User: The target is an N-acetyltransferase domain-containing protein from Pseudomonas.

Target sequence: MLALHTEQLYFRTMVESDWPLFLRLHSEPQTMQFVFGEIAEEQIRKGFDHRLPAWTPQSEHWLCLVVVDKASEQELGVSGFRILSPGHAEVGTLLLPEFQGKGFGTESRRAIIDYAAAIGLESLESTVTDGNIASCKVLEKCGFVFERRVPHAYQIGDQWFDDLIYQLRLT

Starting nanobody, numbered sequentially: EVQLVESGGGLVQAGGSLRLSCVASGINVGRSKIAWYRQPPGNERDWVATIDDFWINYADSVKGRFTVSRDNAKNTLYLQMNSLEPEDTATYYCWDRYYNIWGQGTLVTVSS

Predicted complex (target, then binder):
Amino acid sequence: MLALHTEQLYFRTMVESDWPLFLRLHSEPQTMQFVFGEIAEEQIRKGFDHRLPAWTPQSEHWLCLVVVDKASEQELGVSGFRILSPGHAEVGTLLLPEFQGKGFGTESRRAIIDYAAAIGLESLESTVTDGNIASCKVLEKCGFVFERRVPHAYQIGDQWFDDLIYQLRLT
Amino acid sequence: EVQLVESGGGLVQAGGSLRLSCVASGINVGRSKIAWYRQPPGNERDWVATIDDFWINYADSVKGRFTVSRDNAKNTLYLQMNSLEPEDTATYYCWDRYYNIWGQGTLVTVSS
């Protein structure tokens, strides 16, 4: 059993009954405006199912943890990472709109970083769509450093979007 | 030692189909964010499609005609191109975002 806590949060593995939360996180326009735009529910379900098997450092799927507020027992979103290569992972966090901008993103990210370090990862990466100032600030508060821009990473309608890649060394 | 190798390009009549392959070594396509780009003759390199985990996104110009898929057992990414038009003539590249590594490209020529 995963024992991951912060001052205000605890984290648990995602289970089948978390489907409504996962669906909402990936269907909310405010949450998804800087990720992929609209995603068909069938694709969201495949992503959900892919994350349900028990995770180990050898897993190819995301470690996907439900972020829970200790005081209210409200489920705020998901956070975790996937191993890209030995010692290196990509981190990601999605919070429901009503819980954004309240410090939960930063607190959650710090917990994920501490866990990644504890299991021996050497570095982390995170991708943010250019213009997502809030996510960039969370990364900077957590010690991530801008590495590079990926021009024209996505197109939604007639608008092109760049991705920003941030890196963090763990020591 | 990270490599991406594209293949499957060639000459095809307008309205035809081709399937491109991108074989990876030194990285795991199931864990990667990989994109297809294309460079038309004399032009800048344009984004075509990206696959990240279960998410697939396409440029508007190719939606409905091109399909990206992945075979993790073969460590290979595919681009199925249907209803090809002369404007699809380009060198097609796969690109791994994490390693910032490009393949050598494979040329697709669509004749009218």

All structures and binding outcomes here are computational predictions, not experimental measurements.

What does G30A+F54G do in the first round?

Expert: The binder's Gly30 (CDR1) grazes target Glu60, and its Phe54 (CDR2) rests against target Gln43, Gly47 and Arg51. The pair is disfavored by the calculation. No reliable pose emerges, so lost ring packing is only a possible cause.

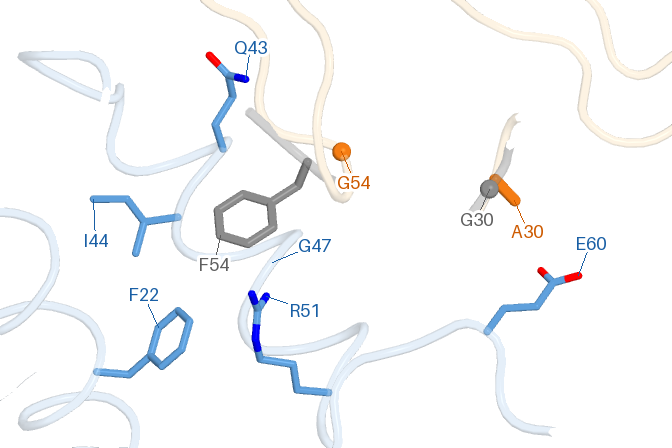
G30A+F54G near target Gln43, Gly47, Arg51 and Glu60, with old side chains gray, new ones orange and target residues blue. Dashes in these pictures mark polar contacts in a single prediction; the text goes by what most predictions agree on, which may be fewer bonds.

User: What about D53G+Y98H?

Expert: Binder Asp53 (CDR2) forms a salt bridge with target Arg51, while Tyr98 (CDR3) contacts target Leu84, His88 and Glu125. Predicted binding is about the same, so the parent sequence stays. His98 hydrogen-bonds to target Ser85 and Glu125, perhaps offsetting the lost bridge.

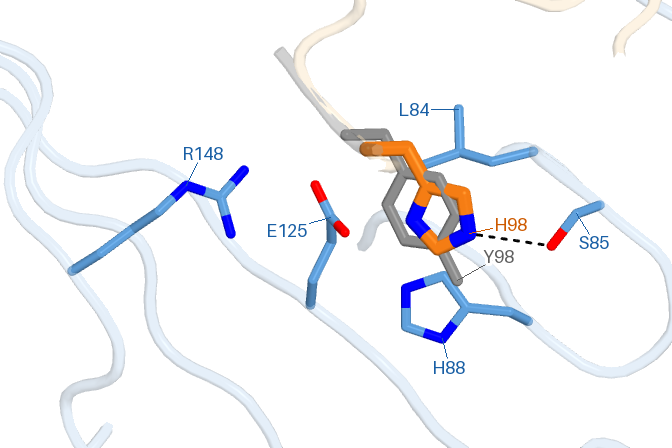
Y98H with target Leu84, Ser85, His88 and Glu125.

User: And R31D+D52E?

Expert: Binder Arg31 (CDR1) touches target Glu60 and the Gln58 backbone, and Asp52 (CDR2) pairs with target Arg82. This is a predicted loss. The new contacts are uncertain, though Asp31 might repel target Glu60.

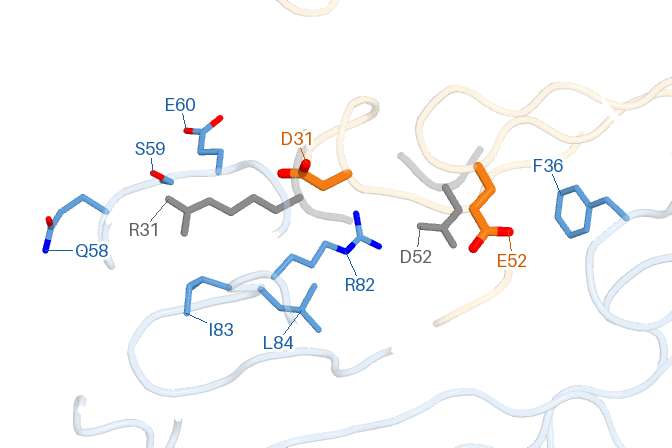
R31D+D52E with target Gln58, Glu60 and Arg82.

User: How does F54A+W55F fare?

Expert: Binder Phe54 lies along the target's Gln43 to Arg51 stretch, and Trp55 against target His26, Phe36 and Ile39. The calculation finds little difference. Ala54 meets target Lys46, while Phe55 takes over Phe54's former partners, which may compensate.

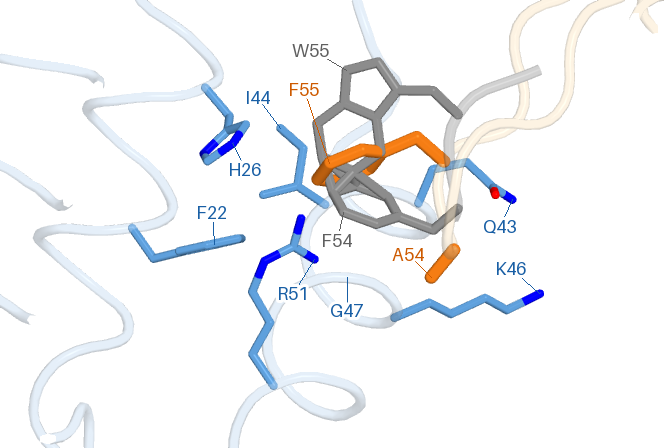
F54A+W55F with target His26, Gln43, Lys46 and Arg51.

User: What happens with N28Y+D53L?

Expert: Binder Asn28 (CDR1) hydrogen-bonds to target Glu60, and Asp53 pairs with target Arg51. The variant is predicted to bind more weakly. It has no dependable pose to explain why.

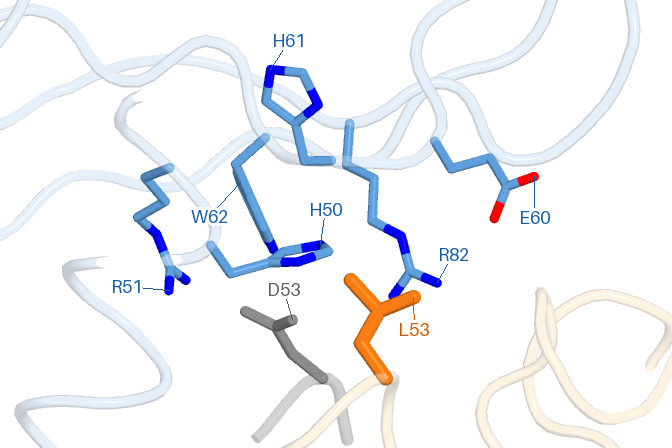
D53L with target His50, Arg51 and Arg82.

User: And G30N+K33L+D53Q?

Expert: In CDR1, Gly30 skims target Glu60, and Lys33 skims target Arg82, Glu90, Thr127 and Tyr154. Binder Asp53 pairs with target Arg51. The combination is computed to be unfavorable. Its placement is uncertain, and no substitution can be singled out.

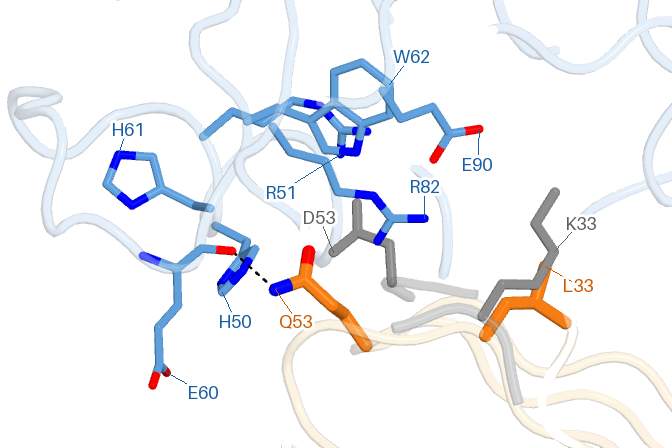
K33L+D53Q with target Arg51, Arg82 and Glu90.

User: What does N28T+Y98F+N100H do?

Expert: Binder Asn28 and Tyr98 hydrogen-bond to target Glu60 and His88, respectively, and Asn100 (CDR3) leans on target Arg148. Predicted binding hardly moves. Both bonds disappear while Phe98 and His100 preserve the packing, suggesting those bonds are dispensable.

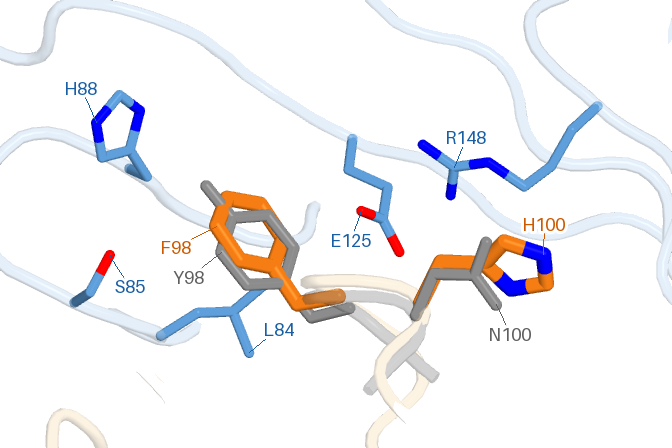
Y98F+N100H with target Leu84, His88 and Arg148.

User: How about F54G+W55F?

Expert: These binder rings cover the target's Gly47 and Phe36 patches, respectively. The result is a large predicted loss, with no trustworthy pose. Since alanine at 54 is tolerated alongside Phe55, glycine may make this version of CDR2 too flexible.

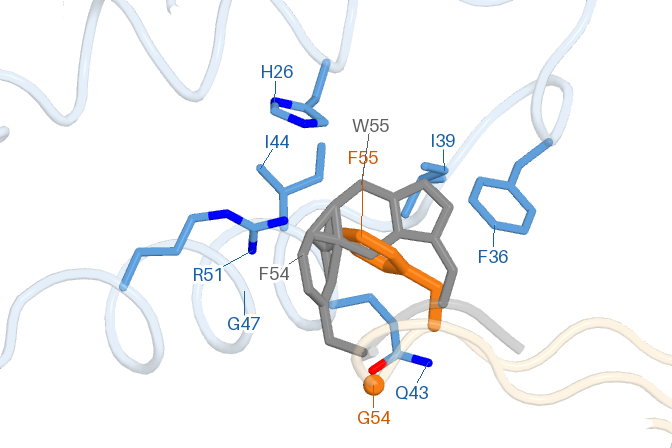
F54G+W55F with target His26, Phe36, Gln43 and Gly47.

User: And N28I+F54G?

Expert: Binder Asn28 bonds to target Glu60, and Phe54 covers target Gln43, Gly47 and Arg51. The pair is predicted to diminish binding. The geometry is unresolved, but Gly54 is again a suspect.

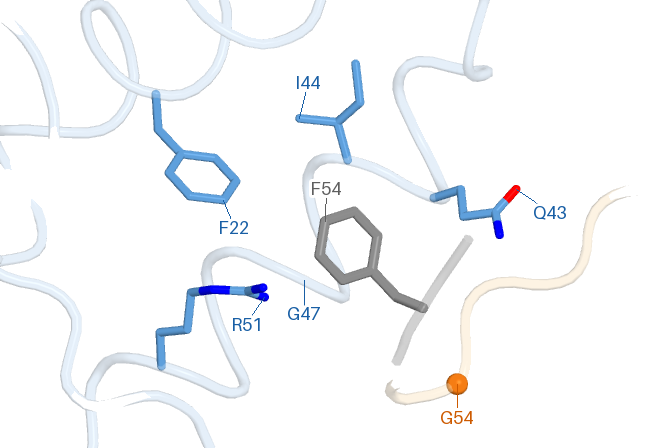
F54G with target Gln43, Gly47 and Arg51.

User: What comes of K33R+D53G+R97F?

Expert: Binder Lys33 makes only glancing contacts, and Asp53 pairs with target Arg51. Arg97 (CDR3) forms a salt bridge with target Asp163 and also contacts Arg148, Tyr154 and Ile165. The calculation strongly disfavors this set. Without a credible pose, the cause remains open.

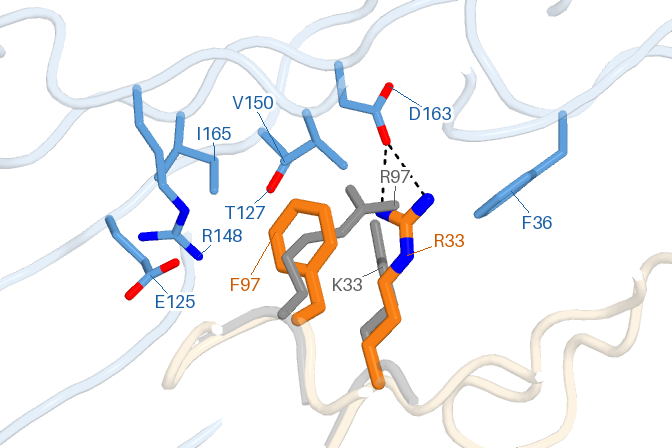
K33R+R97F with target Thr127, Arg148, Asp163 and Ile165.

User: What about S32V+D52Y?

Expert: Binder Ser32 (CDR1) brushes target Arg82, which binder Asp52 pairs with, close to target Glu90. The change is computed to be unfavorable. Val32 makes no lasting contact, and Tyr52 hydrogen-bonds to Glu90, possibly a poor trade for the salt bridge.

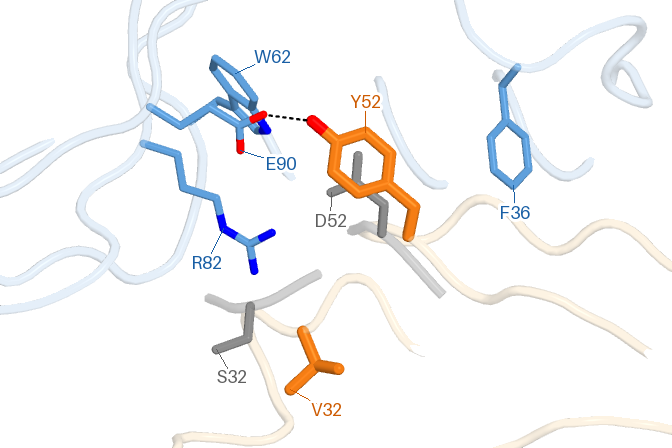
S32V+D52Y with target Phe36, Arg82 and Glu90.

User: And N28T+W55F+R97F?

Expert: Binder Asn28 bonds to target Glu60, Trp55 occupies the target's Phe36 patch, and Arg97 pairs with target Asp163. This is a predicted gain and becomes the parent sequence. Thr28 has no stable contact, while Phe55 keeps the patch and adds target Gln43. Phe97 lies against target Thr127, Val150, Asp163 and Ile165, retaining a backbone bond to Arg148. That partly nonpolar surface may suit a ring, although R97F also appears in a large predicted loss, so its companions seem to matter.

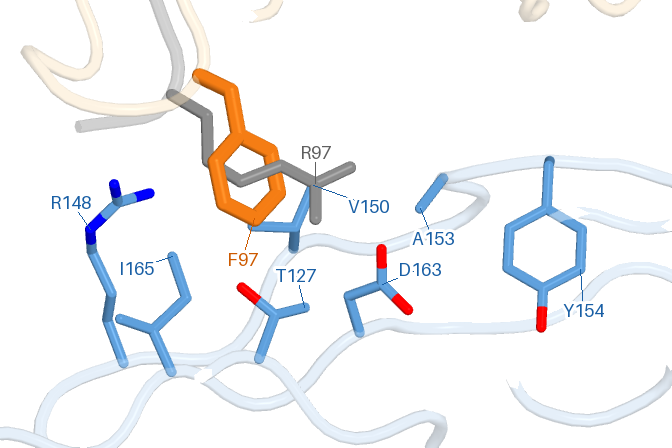
R97F with target Thr127, Val150, Asp163 and Ile165.

User: How does I56T+Y98H compare?

Expert: Binder Ile56 (CDR2) grazes target Phe36 and Gln43, and Tyr98 now hydrogen-bonds to target Arg82 and Glu90. The pair is predicted to boost binding and is carried forward. Thr56 hydrogen-bonds to target Gln43, and His98 to target Glu90 and Glu125. Better polar pairing at either site could be responsible.

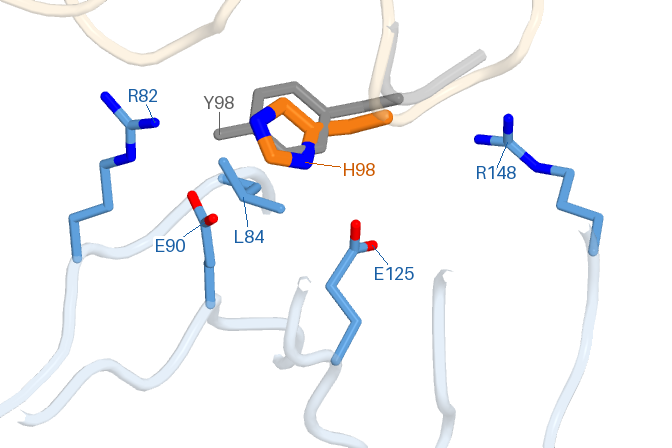
Y98H with target Arg82, Leu84, Glu90 and Glu125.

User: What does F55I+T56D do?

Expert: Binder Phe55 touches target His26, Phe36, Ile39 and Gln43, and Thr56 bonds to that glutamine. The computed result is roughly neutral, leaving the parent sequence in place. Ile55 still covers target Phe36 and Ile39, and Asp56 keeps the bond, which apparently suffices.

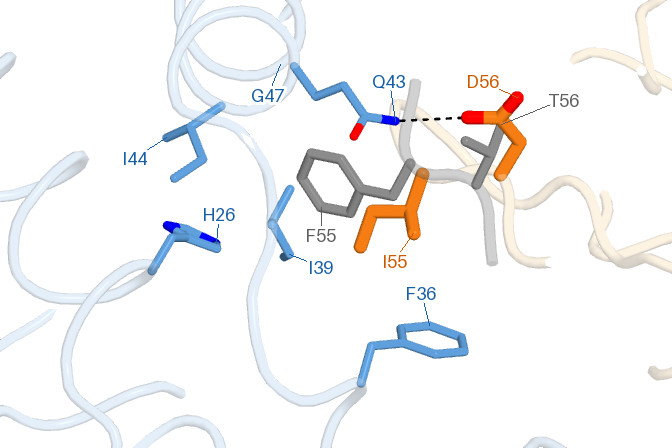
F55I+T56D with target His26, Phe36, Ile39 and Gln43.

User: And D53G+Y99R?

Expert: Binder Asp53 pairs with target Arg51, and Tyr99 (CDR3) hydrogen-bonds to target Ser85. The variant is predicted to bind more tightly and becomes the parent sequence. Gly53 only skims target Arg82, and Arg99 only skims target Leu84, Ser85 and Arg148, so the contacts do not explain the gain.

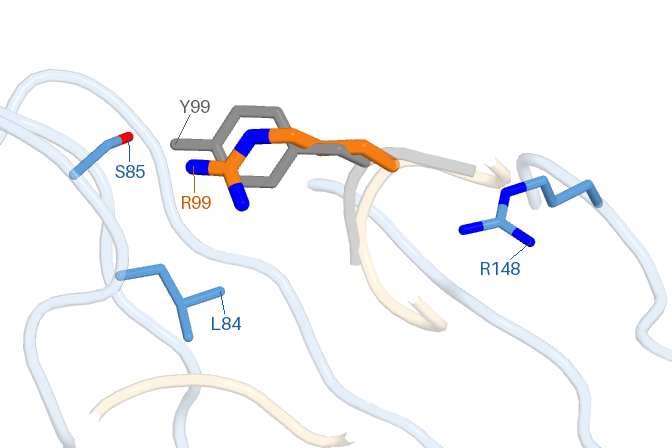
Y99R with target Leu84, Ser85 and Arg148.

User: What happens with K33R+F54G?

Expert: Binder Lys33 now forms a salt bridge with target Asp163, and Phe54 rests on target Lys46 and His50. Predicted binding is essentially level, and neither substitution is kept. Arg33 retains the bridge and bonds to the target's Ala153 backbone, while binder Gly53 gains a backbone bond to target Arg51. These additions may offset the missing ring.

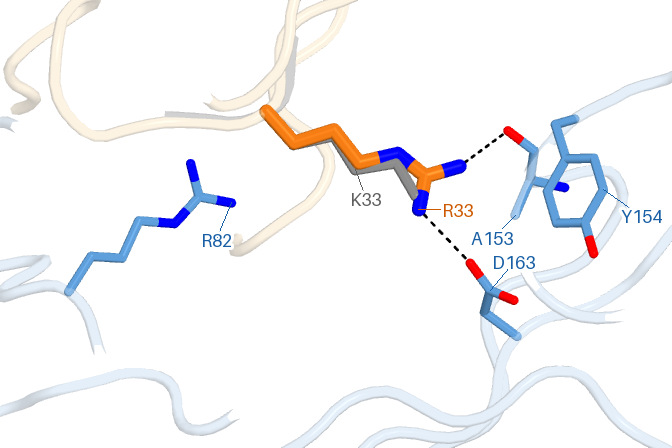
K33R with target Ala153, Tyr154 and Asp163.

User: And K33R+N57R?

Expert: Binder Lys33 pairs with target Asp163, while Asn57 (CDR2) touches target Phe36 and bonds to its backbone. The calculation shows no clear preference, so the parent sequence stands. Arg33 keeps the bridge, and Arg57 stays against Phe36 but bonds to the target's Gln155 backbone instead, plausibly an even exchange.

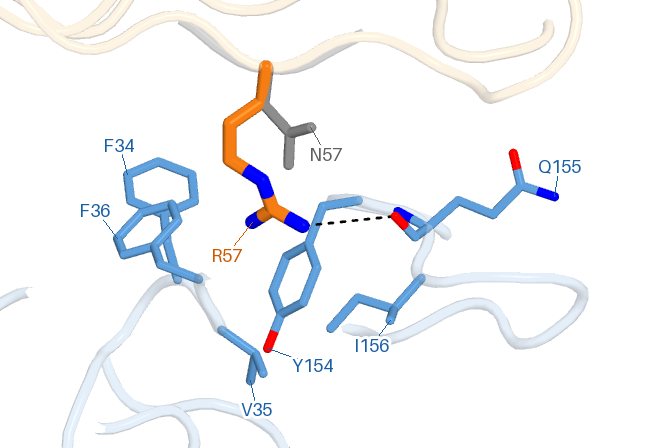
N57R with target Phe36 and Gln155.

User: Which design comes out best, and what does this target want?

Expert: The best carries N28T+D53G+W55F+I56T+R97F+Y98H+Y99R. It is a large predicted gain over the start, with moderate confidence in the modelled interface.

Its sequence: EVQLVESGGGLVQAGGSLRLSCVASGITVGRSKIAWYRQPPGNERDWVATIDGFFTNYADSVKGRFTVSRDNAKNTLYLQMNSLEPEDTATYYCWDFHRNIWGQGTLVTVSS

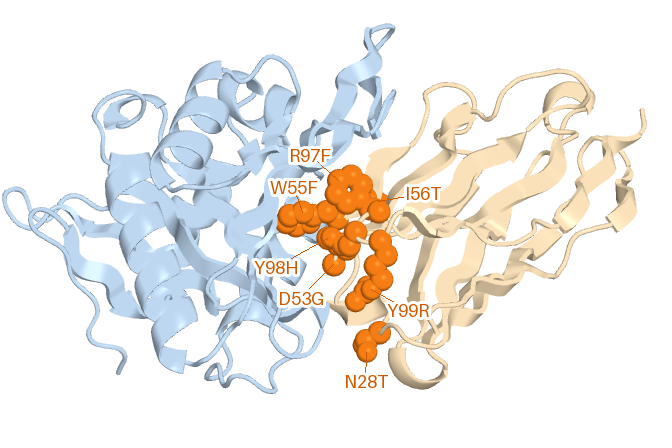
The final complex, with the target pale blue, the binder pale orange and side chains that differ from the start as orange spheres.

The predictions favor nonpolar packing bordered by polar partners, though every round changes several residues, so individual preferences are inferred. Binder position 55 suits phenylalanine or isoleucine against target Phe36 and Ile39, and position 97 can suit phenylalanine against target Val150 and Ile165. The binder's unvaried Trp47 and Trp95 add packing at target Trp160 and Val150, respectively.

Around these, the predictions favor Arg31 by target Glu60, lysine or arginine at 33 for target Asp163, Asp52 for target Arg82, a small hydrogen-bonding residue at 56 for target Gln43, and His98 for target Glu125. Binder Gly53 and Arg99 are favored together, for unclear reasons.

The predictions disfavor the combinations that replace binder Arg31 or Asp52, or put leucine or glutamine at 53. Glycine at 54 is risky: it accompanies predicted losses in the starting nanobody and only breaks even later, alongside Arg33.